Student: The target is a DUF4176 domain-containing protein: MLEGLLPVGSVVRLRGGEKLVMIAGFYQATKIPDSPVFDYAGLPYPVGYLDADQMLLFDQGQIEEVFFTGFLNDEGKEFMARIEKLADEVKNG

The starting binder is an antibody Fv: VH: QVQLVQSGAEVAKPGTSVKLSCKASGYTSTSDYIQWVKQRPGQGLEWIGTILPGNGDSGYAQKFQGKATLTADKSSKTVYMHLSSLASEDSAVYYCARENASFDDSMDYWGQGTSVTVSS VL: DIVMTQSHLSMSTSLGDPVSITCKASQDVLFGLAWYQQKPGQSPRRLIYSADNRDIGVPDRFTGSGAGTDFTFTISSVQAEDLAVYYCQQGLFGYTTFGGGTKLEIK

Backbone model:
Amino acid sequence: MLEGLLPVGSVVRLRGGEKLVMIAGFYQATKIPDSPVFDYAGLPYPVGYLDADQMLLFDQGQIEEVFFTGFLNDEGKEFMARIEKLADEVKNG
Amino acid sequence: QVQLVQSGAEVAKPGTSVKLSCKASGYTSTSDYIQWVKQRPGQGLEWIGTILPGNGDSGYAQKFQGKATLTADKSSKTVYMHLSSLASEDSAVYYCARENASFDDSMDYWGQGTSVTVSS
Amino acid sequence: DIVMTQSHLSMSTSLGDPVSITCKASQDVLFGLAWYQQKPGQSPRRLIYSADNRDIGVPDRFTGSGAGTDFTFTISSVQAEDLAVYYCQQGLFGYTTFGGGTKLEIK
Repeated sequence: MLEGLLPVGSVVRLRGGEKLVMIAGFYQATKIPDSPVFDYAGLPYPVGYLDADQMLLFDQGQIEEVFFTGFLNDEGKEFMARIEKLADEVKNG
Repeated sequence: QVQLVQSGAEVAKPGTSVKLSCKASGYTSTSDYIQWVKQRPGQGLEWIGTILPGNGDSGYAQKFQGKATLTADKSSKTVYMHLSSLASEDSAVYYCARENASFDDSMDYWGQGTSVTVSS
Repeated sequence: DIVMTQSHLSMSTSLGDPVSITCKASQDVLFGLAWYQQKPGQSPRRLIYSADNRDIGVPDRFTGSGAGTDFTFTISSVQAEDLAVYYCQQGLFGYTTFGGGTKLEIK
């Protein structure tokens, strides 16, 4: 459904959830080696960051609806291409 | 005012084991990771592994699989590292360090180090 | 494994002079690089995190720069107390690796 990663600042709703989530990071895992790598880290909208316990890790396929697409300039596009390439290396290595 | 206080120096014979401790004070977050780092005399820093004290999840550098075992006691805010089958190359200073659960992936507070000497 | 390479094992400098220490990652680590100072007989101390953020209490003379694979740590005016070994470190995807260290000697 979605093509490519959404920029940070995007606001979405996840399948099975009622609350909105703001995308705040990419290709996140816990700090434990060999943990699953998720496409996104998100924060509850509109609250934002309270503590790490409320941070959500999720994949693009879990996004049910996009309410807002975040700001994306040339720097942002270049960063997302780099992180996507790095994530492919982790998944295929 | 995060402090990590490590147990005292150890002298051990080859083939035996030791258990080192690292006690945290001045913070209450169960989301912080405790890292363990080895430094042989005159050598660089070498990462051993990590533990999340809140649930006991741990992971290790491949070199230390089977050598080091990390455990936690939440009630005493203490993390332990067990080193097995000690050999001369295990003689080193061992540090514990905190990694906050933020996005910075680095260690902001370090313990004072525990010296382990393996001698016959 | 991401290998962190510090090309110089040691560097000598004079008081008041600038010095730069480099660190190269074997693959892209984004901004996820830290610098540590270890003075003789002491534990490491984090100076820089996320490539260019100084930790609280770290003097302004210490700066970090770079992204991706090439990183630089700079002391703008070396002081006597800066005698130490300096390590870079990355921790991407739960695996932590350190550079080999660069010893700063003061003439």

Where do they meet?

Tutor: Numbering each chain sequentially, the heavy-chain loops surround target Lys31 and Ile32 and reach target Asp53 and Met55. The light-chain loops cover target Pro33, Asp34 and Val37, plus a helical face from Phe79 to Val90. All structures and outcomes here are computer predictions, not measurements.

Student: Evaluate heavy-chain F103L+D105E with light-chain F93H. Phe103 rests against target Gln28, Ala41 and Met55, Asp105 pairs with target Lys31, and Phe93 touches target Val37 and Val90.

Tutor: It probably underperforms the template, meaning the best design so far. No reliable pose emerges, so lost aromatic packing is only a possible cause.

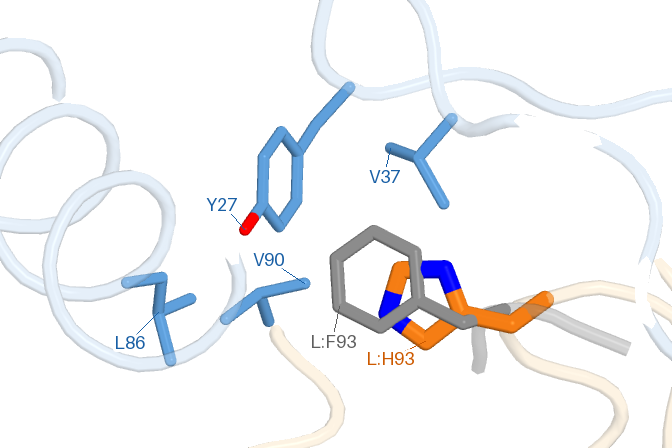
Light-chain F93H near target Tyr27, Val37, Leu86 and Val90, with the old side chain gray, the new one orange and target residues blue. Dashes in these pictures mark polar contacts in a single prediction; the description keeps to bonds found in a majority of the models.

Student: What's the outcome of heavy-chain S102L with light-chain G94I? Ser102 makes a backbone hydrogen bond to target Lys31, and Gly94 grazes that same loop.

Tutor: A large predicted reduction, with no dependable pose. One or both of these CDR3 positions may lack room for bulk.

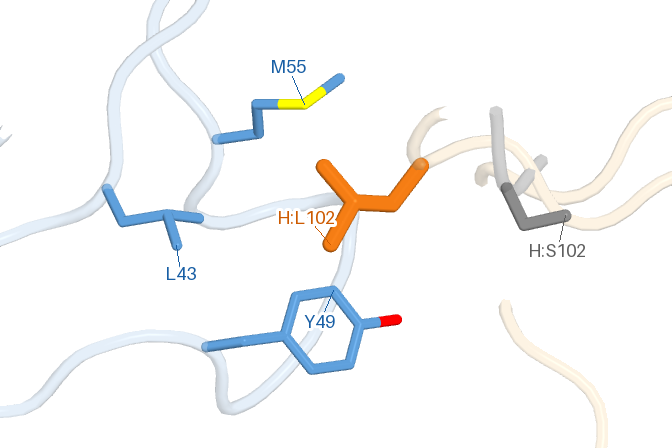
Heavy-chain S102L near target Leu43, Tyr49 and Met55.

Student: Could you help me understand how heavy-chain F103Y affects recognition? It adds a hydroxyl to the ring against target Gln28, Ala41 and Met55.

Tutor: Predicted recognition is essentially the same, so the template stays. Tyr103 keeps only the Met55 packing, suggesting that either aromatic ring can serve.

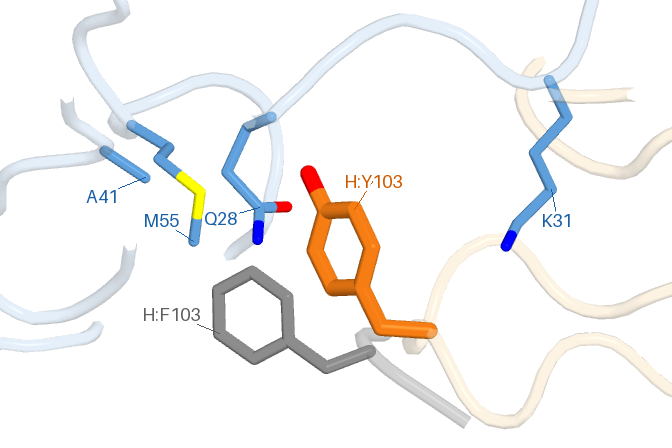
Heavy-chain F103Y with target Gln28, Lys31, Ala41 and Met55.

Student: Is the binder worse after heavy-chain S102G with light-chain Y95R? Ser102 bonds to target Lys31, while Tyr95 in CDR-L3 lies on target Pro33 and hydrogen-bonds to Asp34.

Tutor: No, it is predicted to bind better and becomes the template. Arg95 keeps the Pro33 contact and forms a salt bridge with Asp34. Gly102 retains the backbone bond, and heavy-chain Ser31 gains one to target Asp53. The charge pairing plausibly helps, though neither mutation is tested alone.

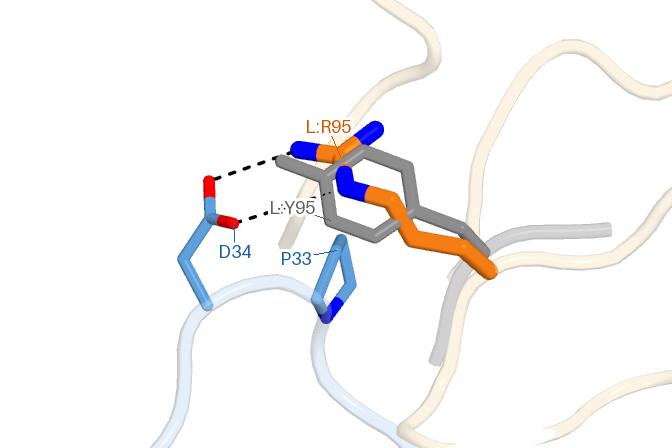
Light-chain Y95R beside target Pro33 and Asp34.

Student: Does heavy-chain E99G+D105S compromise binding? Both CDR-H3 acids form salt bridges with target Lys31, and Glu99 also lies against it.

Tutor: Yes, severely in the prediction, and the pose is unresolved. Removing both charges along with that packing probably leaves the lysine poorly held, but each mutation's share is unclear.

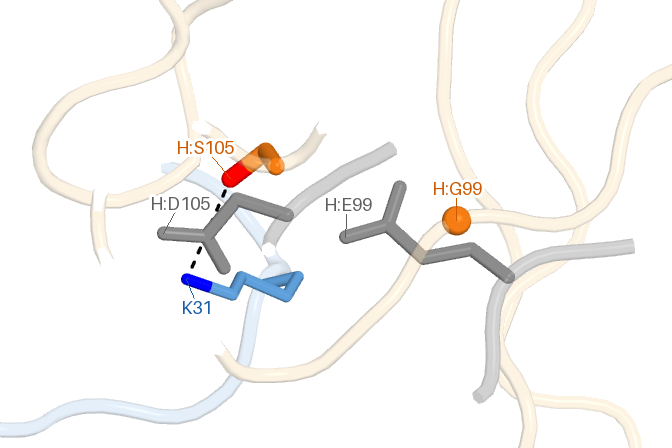
Heavy-chain E99G+D105S around target Lys31.

Student: My colleague thinks light-chain F93Y binds more poorly. Is that true? Phe93 currently contacts target Val37, Leu86 and Val90.

Tutor: No, it is expected to bind more strongly, and it is carried forward. Tyr93 keeps those contacts, adds target Tyr27, Ala29 and Ala87, and hydrogen-bonds to the Tyr27 backbone. The hydroxyl likely anchors the ring between loop and helix, outweighing the lost packing of heavy-chain Ser31 on target Asp53.

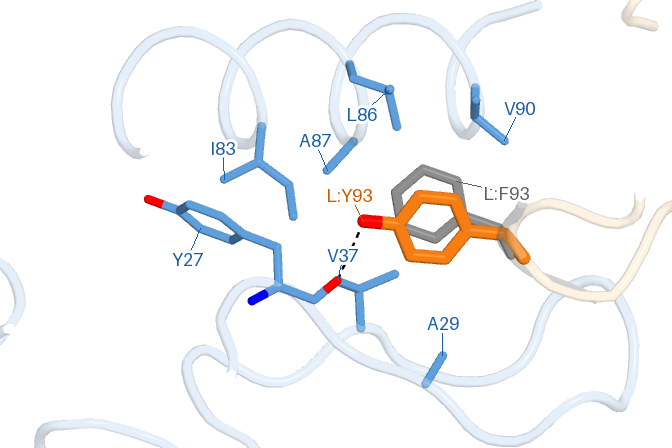
Light-chain F93Y among target Tyr27, Ala29, Val37, Leu86, Ala87 and Val90.

Student: Evaluate heavy-chain E99M. Glu99 meets target Lys31 through both packing and a salt bridge.

Tutor: It probably outperforms the template, and replaces it. Met99 gives up the salt bridge but still lies along Lys31, which gains backbone hydrogen bonds from heavy-chain Asn100 and Asp104. With heavy-chain Asp105 supplying a countercharge, a nonpolar neighbour may cost less to bury than a second acid.

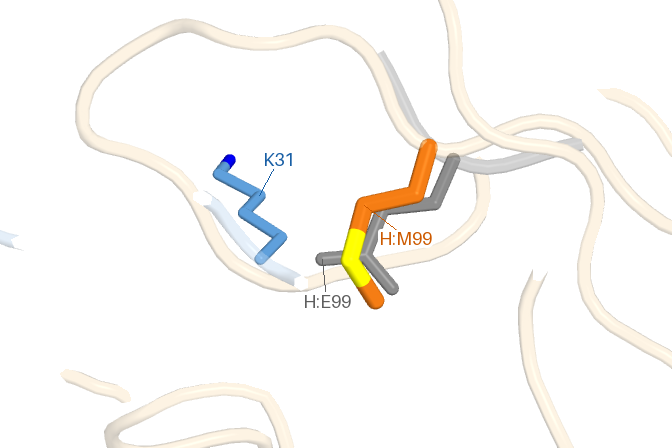
Heavy-chain E99M beside target Lys31.

Student: What comes of heavy-chain D57Y? Asp57, in CDR-H2, sits against target Ile32.

Tutor: A large reduction in predicted binding. Tyr57 still touches Ile32, but light-chain Tyr93 loses its bond and packing to target Tyr27, and light-chain Leu92 leaves target Leu86. The bigger ring may shift the whole antibody, since the local contact explains little.

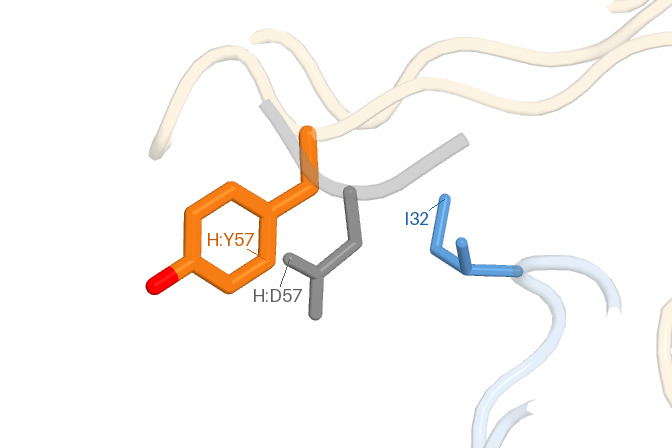
Heavy-chain D57Y beside target Ile32.

Student: I wonder how heavy-chain A101G with light-chain Q27K affects recognition. Ala101 only brushes target Lys31, Ala52 and Met55, and Gln27 skims target Glu89.

Tutor: Modelled recognition looks unchanged, so neither is kept. Gly101 stays marginal and Lys27 finds no stable partner. Heavy-chain Thr30 and Ser31 gain contacts with target Asp53 and Ala52 respectively, while light-chain Leu92 loses target Leu86, perhaps an even trade.

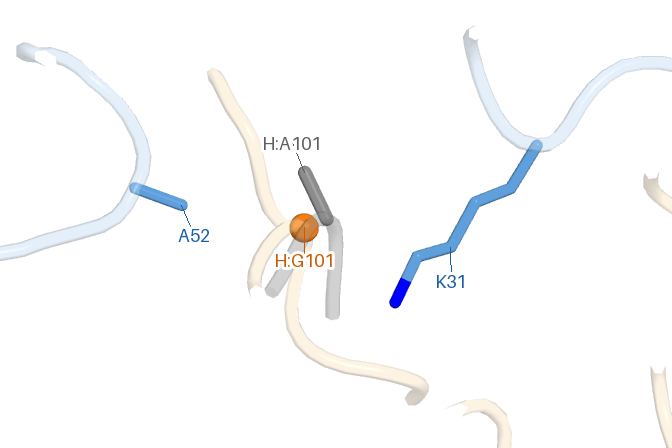
Heavy-chain A101G near target Lys31 and Ala52.

Student: Is it a worse binder after heavy-chain Y33K with light-chain L92M? Tyr33 in CDR-H1 lies over target Lys31 and Ile32 and bonds to the Lys31 backbone. Leu92 touches target Leu86.

Tutor: Yes, predicted binding is far worse, and no trustworthy pose remains. I suspect the loss of the ring and a positive charge placed beside the target's lysine, although L92M may contribute.

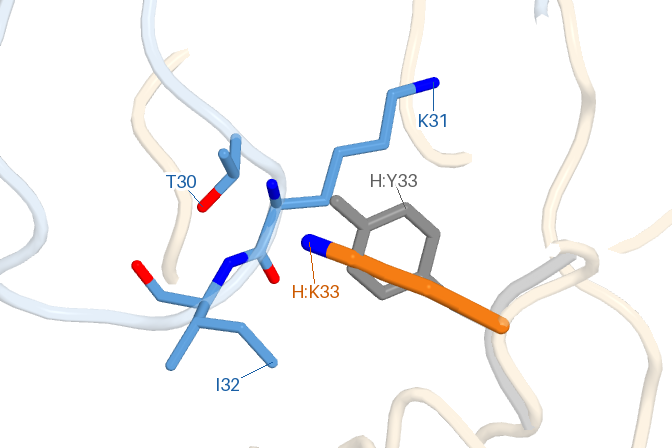
Heavy-chain Y33K, laid onto the earlier design's pose, with target Thr30, Lys31 and Ile32.

Student: Does heavy-chain S58T+N100Q+A101G compromise binding? Ser58 grazes target Ile32, Asn100 has its backbone bond to target Lys31, and Ala101 makes only glancing contacts.

Tutor: No, it's a predicted improvement and the new template. Gln100 keeps the backbone bond, while Thr58 and Gly101 remain peripheral. Heavy-chain Thr30 again bonds to target Asp53, and heavy-chain Ser31 meets target Ala52, this time without light-chain Leu92 letting go. The loops may settle better, but the mutated residues' own contacts don't explain the gain.

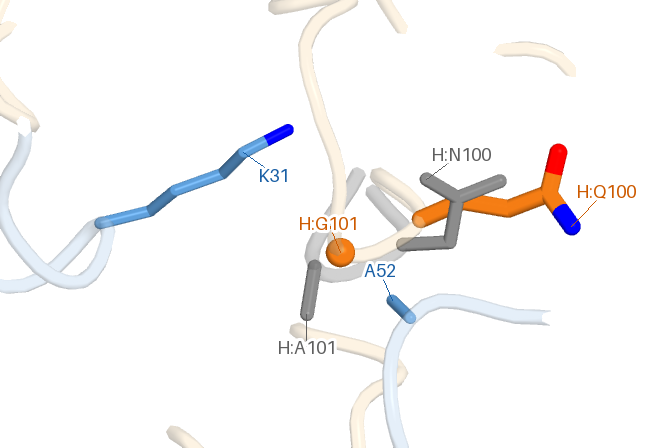
Heavy-chain N100Q+A101G near target Lys31 and Ala52.

Student: My colleague expects weaker binding from heavy-chain S29K+S31G with light-chain V29D. Do you agree? Both serines hydrogen-bond to target Asp53, Ser31 also touches Ala52, and Val29 hardly reaches target Leu86.

Tutor: Yes, the prediction supports your colleague. Lys29 instead reaches target Asp51 and the Leu50 backbone, Gly31 makes little contact, and Asp29 just brushes target Arg82. Packing on target Ile32, Arg82 and Leu86 also thins. Losing the hydroxyls that suit Asp53 is one likely cost.

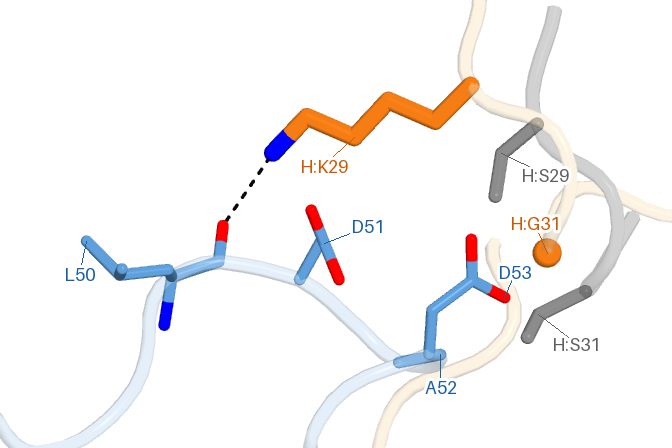
Heavy-chain S29K+S31G along target Leu50, Asp51, Ala52 and Asp53.

Student: Evaluate the heavy-chain reversion T58S, at the fringe of target Ile32.

Tutor: It probably matches the template, which keeps Thr58. Serine makes the same faint contact, so the earlier gain likely comes from heavy-chain N100Q, A101G or their combination.

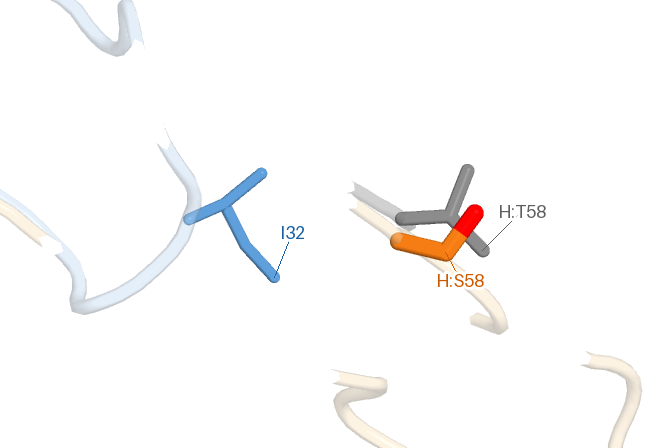
Heavy-chain T58S near target Ile32.

Student: What's the outcome of heavy-chain L52I+G102L+F103Q? Leu52 skims target Ile32, Gly102 bonds to target Lys31, and Phe103 covers target Ala24, Gln28, Ala41 and Met55.

Tutor: A steep computed reduction, without a convincing pose. Both variants containing Leu102 fare very badly, which hints at crowding, but polar Gln103 may also suit this largely nonpolar patch poorly.

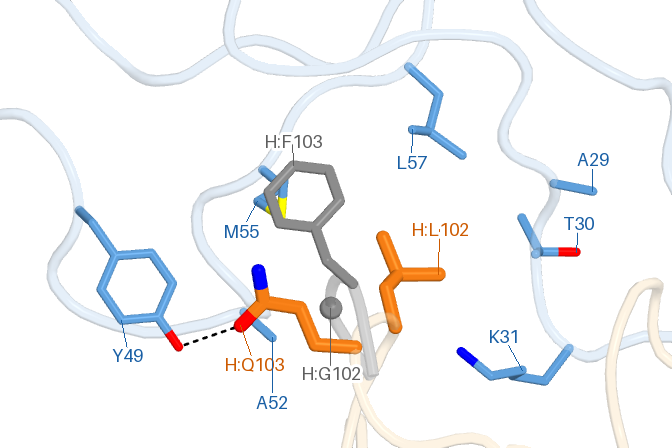
Heavy-chain G102L+F103Q amid target Ala29, Lys31, Tyr49, Ala52 and Met55.

Student: Help me understand the effect of light-chain Y93I. Tyr93 bonds to the target's Tyr27 backbone and contacts its Ala29, Val37, Leu86, Ala87 and Val90.

Tutor: Predicted recognition suffers. Ile93 touches only Tyr27 and Val37, with no hydrogen bond, and nearby light-chain contacts rearrange. Hydrophobicity alone seems insufficient, as the shorter side chain no longer spans loop and helix.

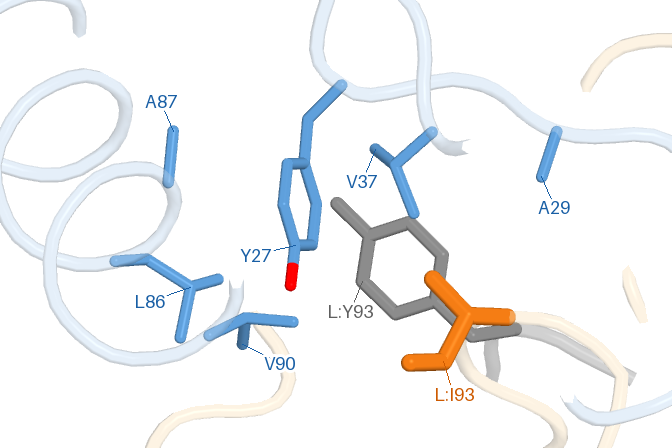
Light-chain Y93I among target Tyr27, Ala29, Val37, Leu86, Ala87 and Val90.

Student: Is binding worse after heavy-chain T58S with light-chain V29I? Thr58 grazes target Ile32, and Val29 grazes target Leu86.

Tutor: No, it is predicted to be about the same, and the template stands. Both contacts stay faint, though light-chain Asp28 no longer rests on Leu86. Conservative changes at these edges appear to matter little.

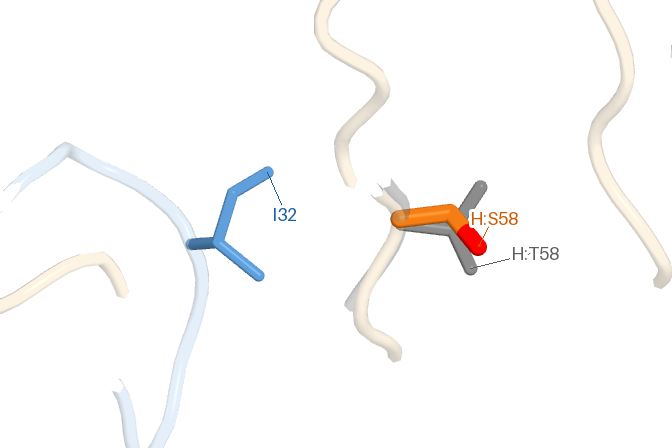
Heavy-chain T58S beside target Ile32.

Student: Which design is best overall?

Tutor: The one carrying heavy-chain S58T+E99M+N100Q+A101G+S102G and light-chain F93Y+Y95R. It is predicted to bind far better than the start, with a confidently modelled interface: VH: QVQLVQSGAEVAKPGTSVKLSCKASGYTSTSDYIQWVKQRPGQGLEWIGTILPGNGDTGYAQKFQGKATLTADKSSKTVYMHLSSLASEDSAVYYCARMQGGFDDSMDYWGQGTSVTVSS VL: DIVMTQSHLSMSTSLGDPVSITCKASQDVLFGLAWYQQKPGQSPRRLIYSADNRDIGVPDRFTGSGAGTDFTFTISSVQAEDLAVYYCQQGLYGRTTFGGGTKLEIK

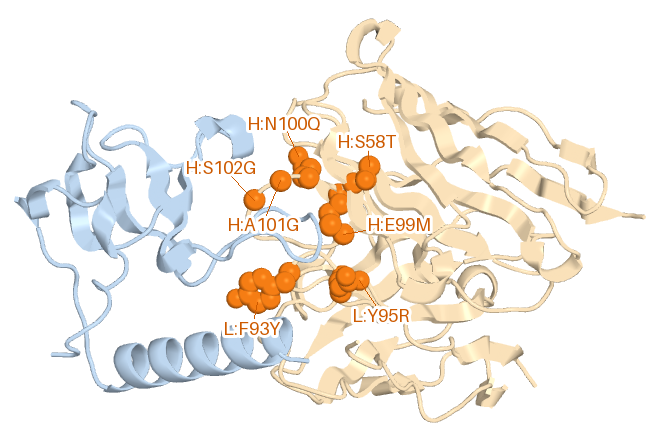
The final complex, with the target pale blue, the binder pale orange and side chains that differ from the start as orange spheres.

Student: So what does this target want from a binder?

Tutor: The predictions favor enclosing target Lys31 with heavy-chain residues: an aromatic Tyr33, a nonpolar Met99, an acidic Asp105, and backbone bonds from positions 100, 102 and 104. They also favor a small heavy-chain residue at 102, an aromatic at 103 against target Met55, and small hydroxyl side chains at heavy-chain 29 to 31 facing target Asp53.

On the light-chain side, they favor Tyr93 linking the target's Tyr27 backbone to its helix, and probably Arg95 opposite target Asp34. Light-chain Leu30 covers the helix and Asp28 pairs with target Arg82, though neither is varied.

They argue against tyrosine at heavy-chain 57 and isoleucine at light-chain 93. Less certainly, because those mutations come in groups, they discourage leucine at heavy-chain 102, lysine at heavy-chain 33, and stripping both acids away from target Lys31.